Researcher: The target is a nitroreductase domain-containing protein from Megamonas: MEFLQALKNRRSIYNLGTNVNLSNKEITSIISDCLKYSPSAFNYPTTNVIIAFGEKHQQIWQITTDILKEKLAKKEETFAVAQNKINKFKAGVGTILFFEDTEIINELKETYAMYAENFSTWSNQANGMLQNNIWTALSQANIGANLQHYNPLIDDKIKELFSIPDTWKLTAQMPFGSIEAQPNEKYIEDISTRLKIY

The starting design is a 90-residue minibinder: SEEVIAGLREIIELLKHFKGSNWEEVGIAAQKDIRELIEKIRNGELTEEEIREILKEMLDHFEIFMKMLNEDDSVIEDVQEIIKILEGLL

A model of the two together, with the target as the first chain:
């Protein structure tokens, strides 16, 4: 069960580097396949991504650092930890930005009025499925990643950096790179209360 | 008010759980700041509007702090409860 082993092995990796055996093109191909084959409500995709390498990758985290420096100006200890953590993301290969396309979501609500109230939820679920597919696929390729939610703090500056439409709502940031430290051992809870079989 | 002071004391107890984590120094600093706030409230040094603004700033800081936590940080539930307490005071 090769897929199940990939799911078991996927972890949040926060200590990132550039010692990867895949080119940017190969990494992009993995992410592109996940984007092509991840499900969406009515087979009408509502999730957009940006893959940032190099300078654009660095700028995402510099924006985040600058905003946190201002917001934590009176909390020096908290900012010091934040800066140390973000420097580990900067040390990686790249960052994936995830968006919901609100224009498409609104079009779906108009086209399928019976389900209008569901499309925001289904879009969010589709975004989560894509995030996990990319995360698992990168892990299988021995590329570490983690998931960050500095939105909505960074949204305006990210929008400016990439010239993205206002209809693209930022949902997550996934920095990735080589695995520079192993994650802590994961406790796996008993699932008997969450699984019923009939 | 007494409700605000009681809520702030609950937050101090939750912050003590940061001991032994990567966040220990953050917890110590936050406890000190909250104890100073309690003293100012008791001494009548702050208006109700000033107290409300300080609680809003505190909530904002913990919401930012929540974004910074790793998924395996031991303090996640403590921070979630701190945010809940602050929301209830506002």
């Amino acid at each position: 069960m090769e897929f199940l082993q990939a799911l078991k092995n996927r972890r949040s990796i926060y200590n990132l580097g550039t010692n990867v055996n895949l080119s940017n093109k190969e990494i992009t191909s993995i992410i592109s396949d996940c984007l092509k084959y991840s499900p969406s409500a009515f087979n009408y995709p509502t999730t957009n991504v940006i893959i940032a390498f190099g300078e654009k990758h660095q700028q995402i985290w510099q924006i985040t650092t600058d905003i946190l420096k201002e917001k934590l100006a009176k909390k020096e200890e908290t900012f010091a930890v934040a800066q140390n953590k973000i420097n580990k993301f900067k040390a990686g290969v790249g960052t994936i930005l995830f968006f919901e396309d609100t224009e498409i979501i609104n079009e779906l609500k108009e086209t399928y009025a019976m389900y209008a109230e569901n499309f925001s939820t289904w879009s969010n679920q589709a975004n989560g499925m894509l995030q996990n597919n990319i995360w698992t696929a990168l892990s299988q390729a021995n590329i570490g990643a983690n998931l960050q939610h500095y939105n909505p703090l960074i949204d305006d500056k990210i929008k400016e950096l990439f010239s993205i439409p206002d209809t693209w709502k930022l949902t997550a940031q996934m920095p990735f790179g080589s695995i520079e430290a192993q994650p802590n051992e994961k406790y796996i809870e008993d699932i008997s209360t969450r699984l019923k079989i009939y | 008010s007494e409700e605000v002071i009681a809520g702030l004391r609950e937050i101090i107890e939750l912050l003590k759980h940061f001991k032994g984590s990567n966040w220990e120094e953050v917890g110590i600093a936050a406890q000190k700041d909250i104890r100073e706030l309690i003293e100012k409230i008791r001494n009548g040094e702050l208006t109700e509007e000033e107290i409300r603004e300080i609680l809003k700033e505190m909530l904002d800081h913990f919401e930012i702090f929540m974004k910074m936590l790793n998924e395996d940080d031991s303090v996640i539930e403590d921070v979630q409860e701190i945010i809940k307490i602050l929301e209830g005071l506002l």

Where do they meet?

Modeller: The target offers a helical surface carrying Lys71, Leu72, Glu77, Thr78, Val81, Ala82 and Lys85, with loops contributing Ser12, Tyr14, Lys75 and Tyr150. The binder uses its second and third helices and nearby loops. All structures and outcomes here are computed, not measured.

Researcher: Does valine 26 to isoleucine, in helix 2, make a better binder?

Modeller: No, predicted binding is about the same. Both side chains rest against target Glu77 and Thr78, so the extra carbon seems to add little. The starting design remains the parent, the best so far on which each candidate is built.

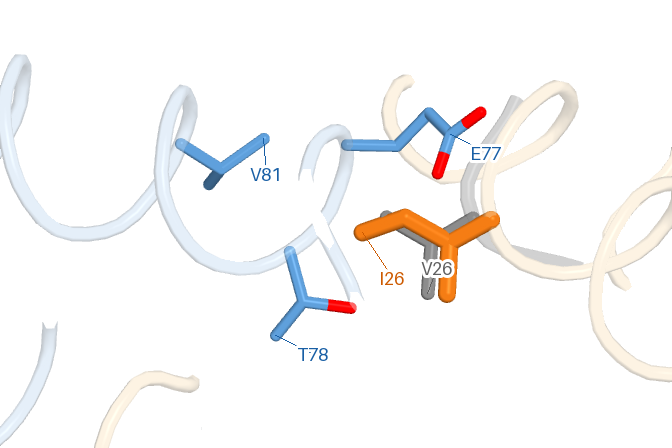
Valine 26 to isoleucine near target Glu77, Thr78 and Val81, with the old side chain gray, the new one orange and target residues blue. Each close-up shows one of several predicted models, with close polar atoms joined by dashes; a bond that most other predictions lack is treated as absent in the text.

Researcher: Should valine 26 to leucine, with loop asparagine 70 to tryptophan, count as a gain of binding?

Modeller: No, a large loss is predicted. The parent's Asn70 lies against target Tyr14 and hydrogen-bonds to Lys85, whereas this candidate cannot be placed reliably. Tryptophan may be too bulky, but leucine could share the blame.

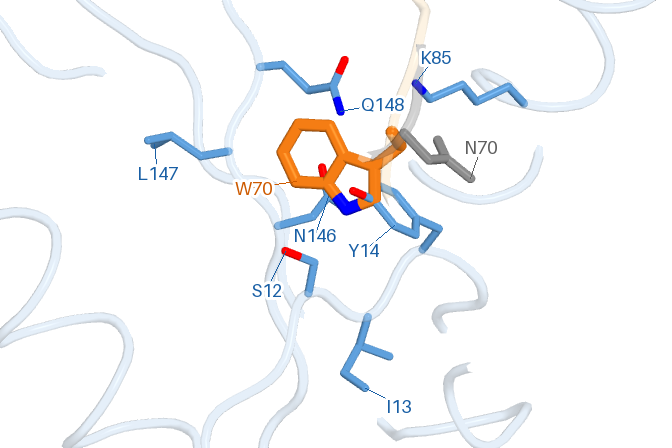
Asparagine 70 to tryptophan, overlaid on the parent's pose, near target Tyr14, Lys85 and Gln148.

Researcher: Estimate whether methionine 68 to glutamine, in helix 3, improves, impairs or maintains binding.

Modeller: It likely impairs it. Methionine touches target Thr78, Ala82 and Tyr150. Glutamine loses Thr78 and adds a hydrogen bond to Tyr150, which may not repay the cost of putting an amide in fairly nonpolar surroundings.

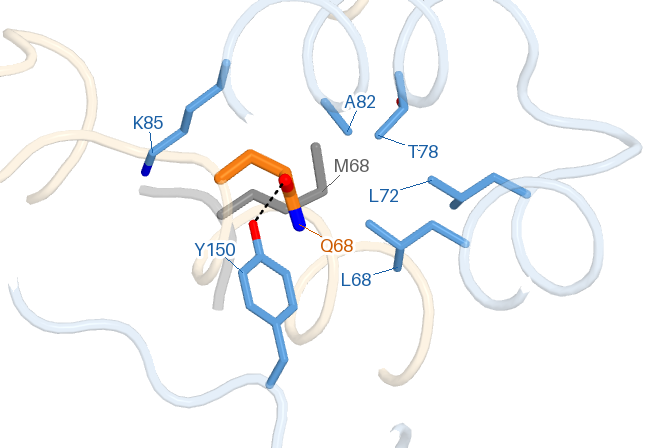
Methionine 68 to glutamine among target Thr78, Ala82 and Tyr150.

Researcher: Is the binder better with aspartate 33 to leucine, in helix 2?

Modeller: No, it is predicted to be far worse. Aspartate forms a salt bridge with target Lys75, which leucine cannot do, and no dependable binding arrangement emerges. That charge pair is probably an anchor.

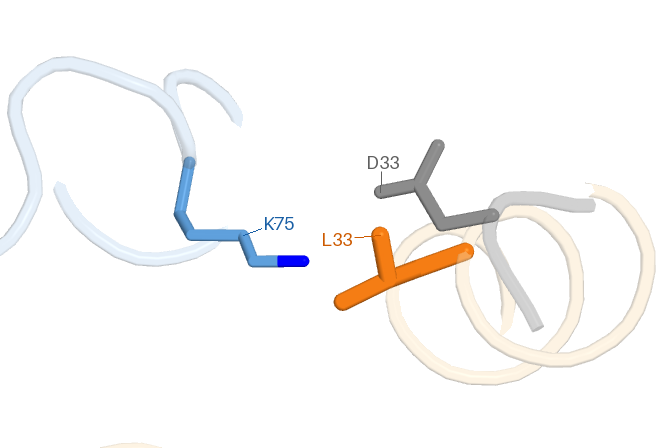
Aspartate 33 to leucine, overlaid on the parent's pose, beside target Lys75.

Researcher: Is alanine 30 to glutamate, one turn earlier, a gain-of-binding change?

Modeller: Yes, it gains predicted binding and becomes the parent. Alanine has no lasting contact, while glutamate reaches target Lys75 and forms a salt bridge. That lysine apparently welcomes a second acidic partner alongside binder Asp33.

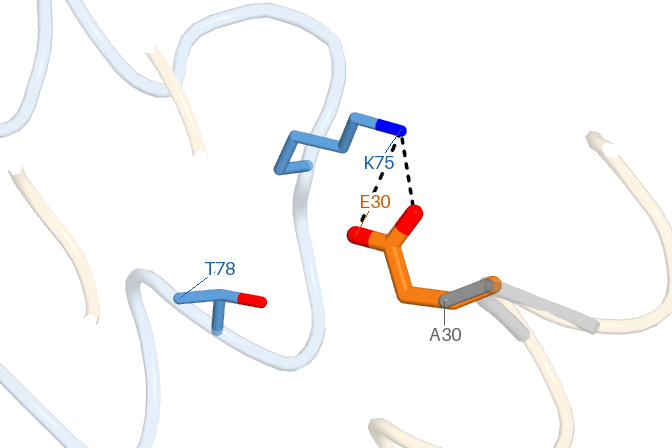
Alanine 30 to glutamate near target Lys75 and Thr78.

Researcher: What do you expect from leucine 69 to valine with glutamate 71 to aspartate, in the loop after helix 3?

Modeller: Binding is likely maintained, so the parent stays. Either residue at 69 only grazes target Lys85. Aspartate keeps the hydrogen bonds to target Ser12 and Tyr14 and adds another to Tyr14, while helix 3 loses some packing against target Thr78.

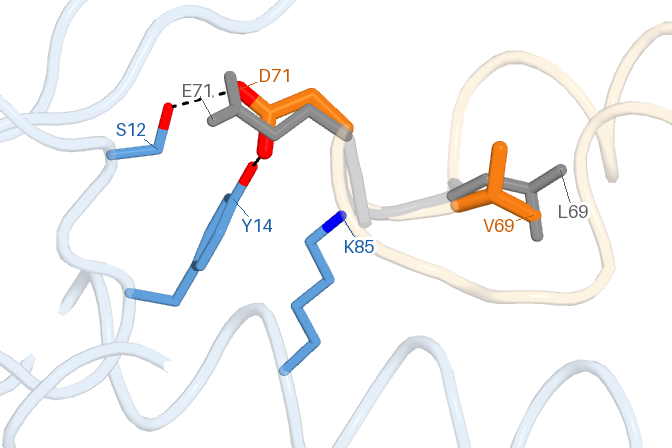
Glutamate 71 to aspartate and leucine 69 to valine, with target Ser12, Tyr14 and Lys85.

Researcher: Does asparagine 70 to glycine make a better binder?

Modeller: No, a far worse one in the prediction, with no trustworthy bound position. Glycine removes the side chain that meets target Tyr14 and Lys85, and may also loosen the loop.

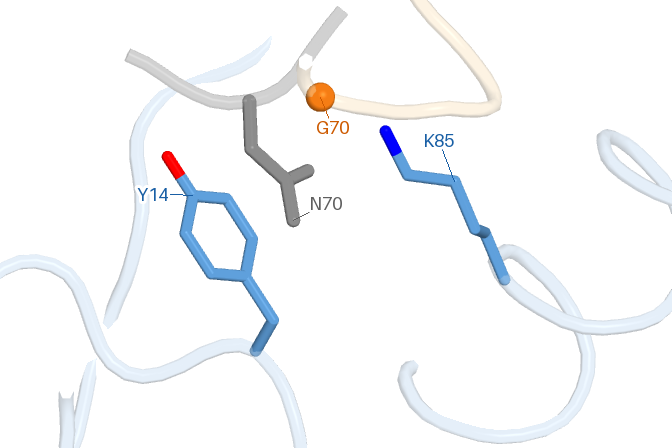
Asparagine 70 to glycine, overlaid on the parent's pose, near target Tyr14 and Lys85.

Researcher: Should phenylalanine 65 to histidine with methionine 68 to tryptophan, both in helix 3, be considered a gain?

Modeller: No, predicted binding falls sharply. In the parent, both residues touch target Thr78, and methionine also reaches Leu72, Ala82 and Tyr150. The candidate's placement is uncertain. Tryptophan may crowd the site, or histidine may be too polar, but their effects cannot be separated.

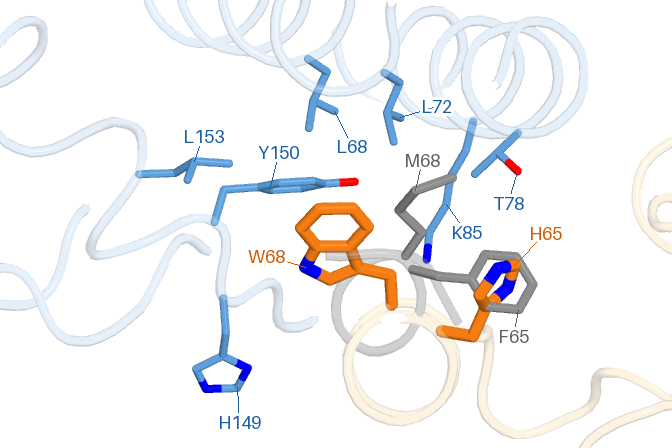
Methionine 68 to tryptophan and phenylalanine 65 to histidine near target Leu72, Thr78 and Tyr150.

Researcher: Estimate the effect of aspartate 60 to glutamate with methionine 68 to isoleucine, on the same helix.

Modeller: The pair likely improves binding, and both changes carry forward. Aspartate has no stable contact, while the longer glutamate just reaches target Lys71. Isoleucine keeps target Ala82 and the backbone hydrogen bond to Lys85 but gives up methionine's other contacts, and binder Ile64 picks up target Leu72. These contacts do not clearly explain the gain, and neither change can be credited alone.

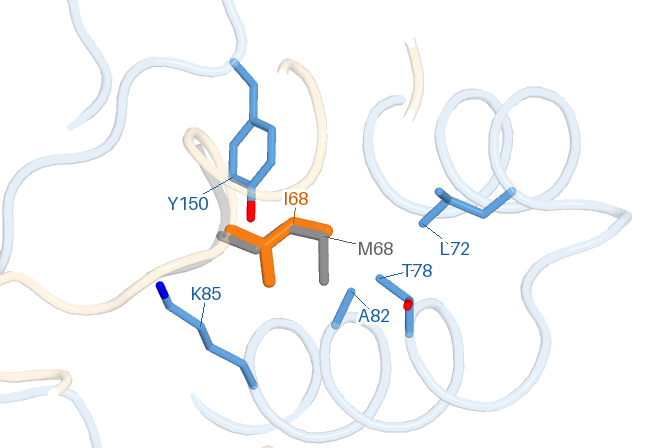
Methionine 68 to isoleucine among target Leu72, Ala82, Lys85 and Tyr150.

Researcher: Does asparagine 70 to valine improve this binder?

Modeller: No, it is predicted to be worse. Valine still leans on target Tyr14, but its side chain cannot hydrogen-bond to Lys85, and binder Ile68 loses its backbone bond to that lysine. Although binder Asp73 gains a salt bridge there, a branched, nonpolar residue seems ill suited to this spot.

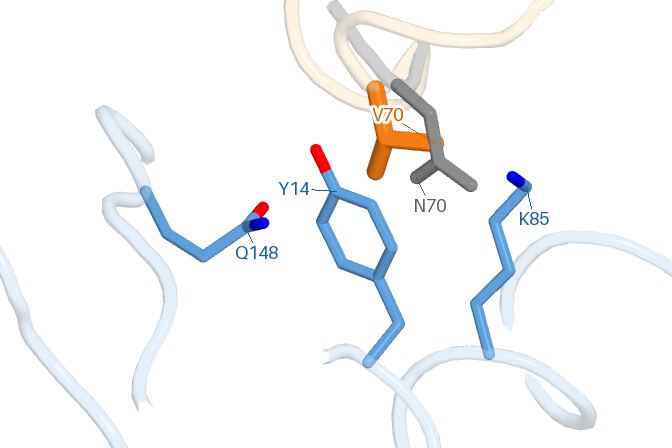
Asparagine 70 to valine near target Tyr14, Lys85 and Gln148.

Researcher: Does phenylalanine 65 to isoleucine count as a gain of binding?

Modeller: Yes, a gain is predicted, and this becomes the parent. Phenylalanine by now only brushes target Thr78, whereas isoleucine sits against it. Binder His61 also gains packing and a hydrogen bond with that threonine, and binder Glu25 meets target Glu77. The smaller side chain may let the helices settle closer.

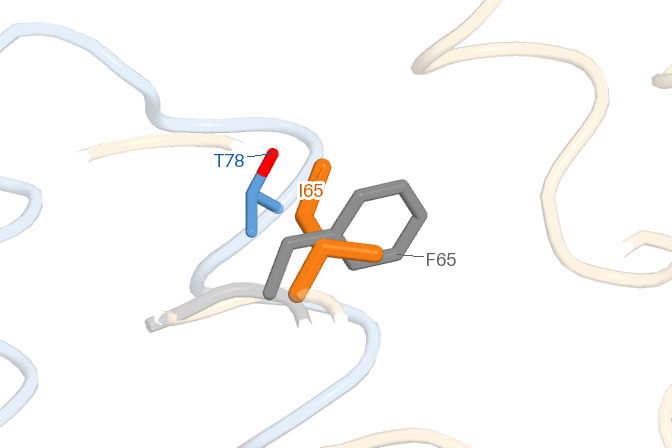
Phenylalanine 65 to isoleucine beside target Thr78.

Researcher: Would asparagine 70 to aspartate improve, impair or maintain binding?

Modeller: It likely maintains it, and the parent stays. Aspartate keeps contact with target Tyr14 and replaces the hydrogen bond to Lys85 with a salt bridge. Similar size and polarity seem sufficient, with no evident reward for the charge.

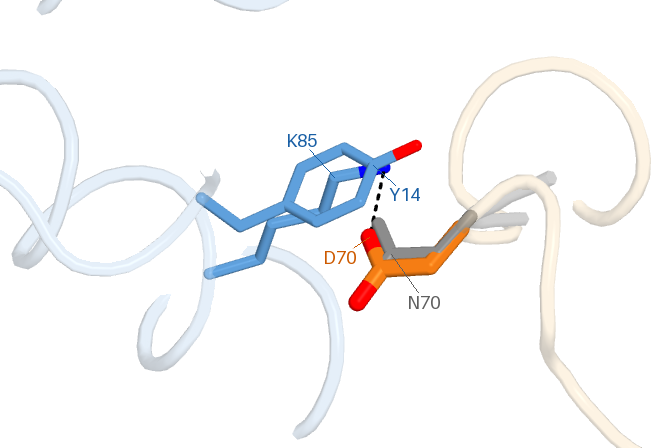
Asparagine 70 to aspartate near target Tyr14 and Lys85.

Researcher: Do the loop changes asparagine 22 to aspartate and asparagine 70 to glutamate make a better binder?

Modeller: No, predicted binding hardly differs. Binder position 22 skims target Val81 either way. Glutamate lies against target Tyr14 and Lys85 without asparagine's hydrogen bond. Neighbouring backbone bonds to the lysine also go, while binder Asp73 pairs with it. The hydrogen bond from position 70 therefore appears dispensable here.

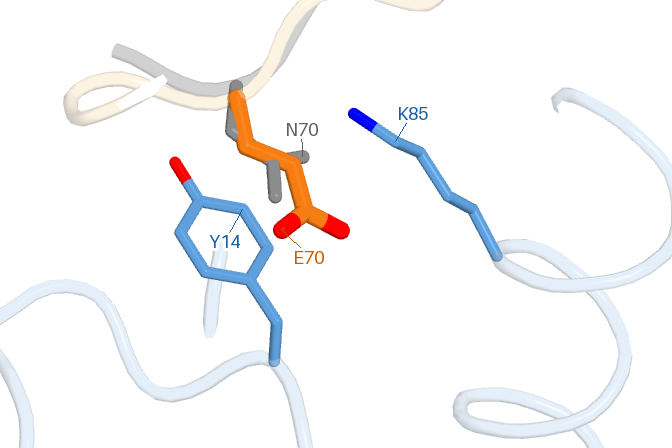
Asparagine 70 to glutamate near target Tyr14 and Lys85.

Researcher: Is glutamate 25 to tyrosine, in helix 2, a gain-of-binding change?

Modeller: No, it is predicted to be neutral. Tyrosine touches target Glu77 just as glutamate does, and its ring finds no new partner.

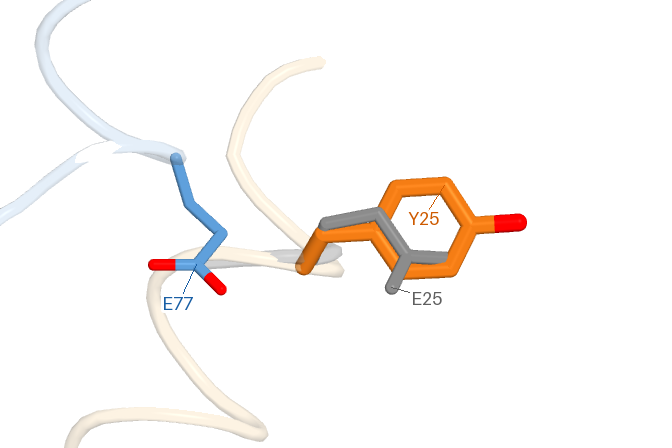
Glutamate 25 to tyrosine beside target Glu77.

Researcher: What is your estimate for glutamate 25 to aspartate with isoleucine 65 to valine?

Modeller: Binding is likely maintained. Aspartate still meets target Glu77, while the shorter valine scarcely reaches Thr78. The parent's salt bridge from Glu60 to target Lys71 also disappears, and binder Glu30 regains packing against target Lys75, with little net effect.

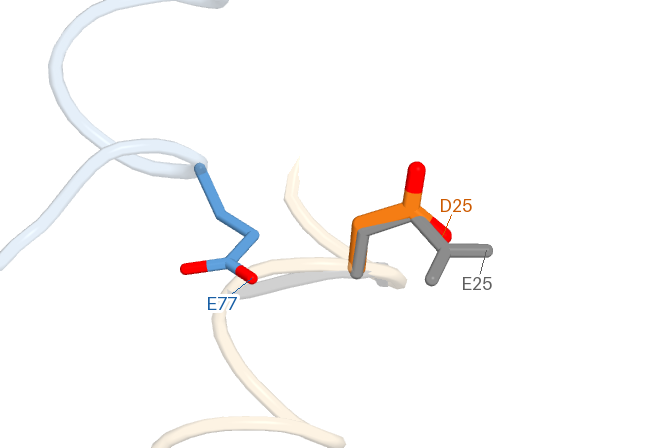
Glutamate 25 to aspartate beside target Glu77.

Researcher: Does asparagine 22 to tryptophan make the binder better?

Modeller: No, it is modelled as about the same. Asparagine grazes target Val81, and tryptophan extends to Asn84 and Lys88 too, but all these contacts are glancing.

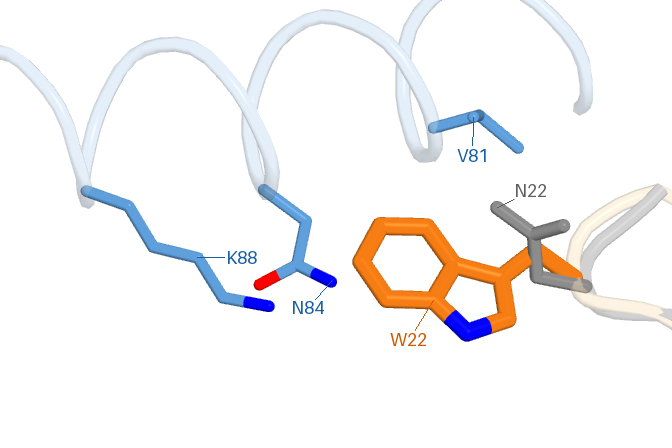
Asparagine 22 to tryptophan near target Val81, Asn84 and Lys88.

Researcher: Should glutamate 25 to lysine be considered a gain?

Modeller: No, the expected effect is neutral. Like glutamate, lysine rests against target Glu77, and it forms no salt bridge despite the complementary charge.

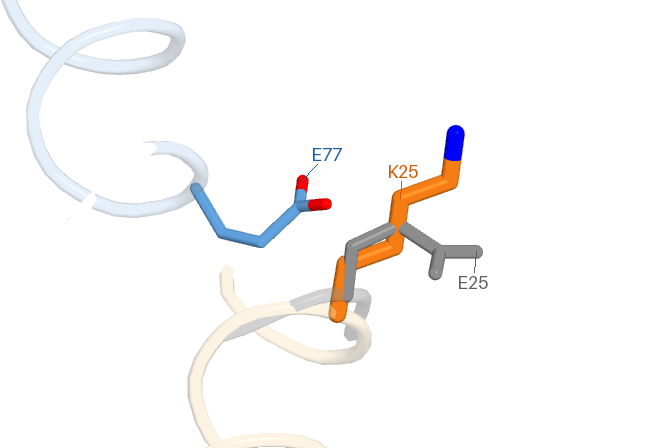
Glutamate 25 to lysine beside target Glu77.

Researcher: Which design comes out best overall?

Modeller: The one combining alanine 30 to glutamate, aspartate 60 to glutamate, phenylalanine 65 to isoleucine and methionine 68 to isoleucine. Its predicted binding is far better than the starting design's, and its interface is modelled with confidence: SEEVIAGLREIIELLKHFKGSNWEEVGIAEQKDIRELIEKIRNGELTEEEIREILKEMLEHFEIIMKILNEDDSVIEDVQEIIKILEGLL

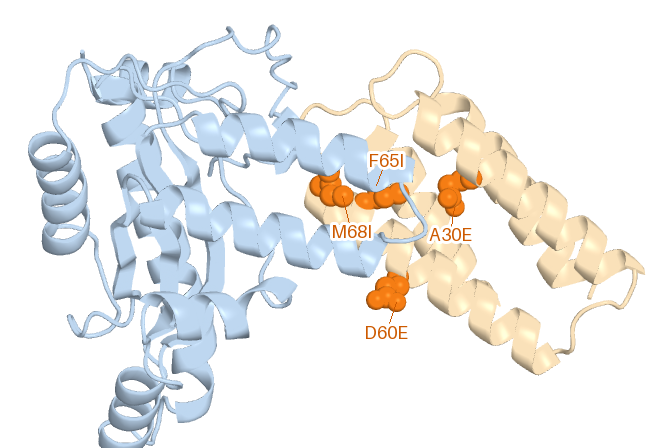
The final complex, with the target pale blue, the binder pale orange and side chains that differ from the start as orange spheres.

Researcher: What does this target want from a binder?

Modeller: The predictions favor acidic residues at binder positions 30 and 33, facing target Lys75, and a branched aliphatic residue at 65, near target Thr78. They favor isoleucine at 68 and glutamate at 60, though only as a pair. At binder position 70, beside target Tyr14 and Lys85, they prefer a polar side chain such as asparagine, aspartate or glutamate.

Binder Trp23, His61, Ile64, Lys67 and Asp72 also carry the modelled interface, but remain untested. Position 71 accepts either acid, 26 accepts valine or isoleucine, and 22 and 25 tolerate varied chemistry without benefit.

The predictions argue against leucine at 33, glutamine at 68, and glycine or valine at 70. Tryptophan at 68 or 70 is also suspect, although each appears only alongside another change.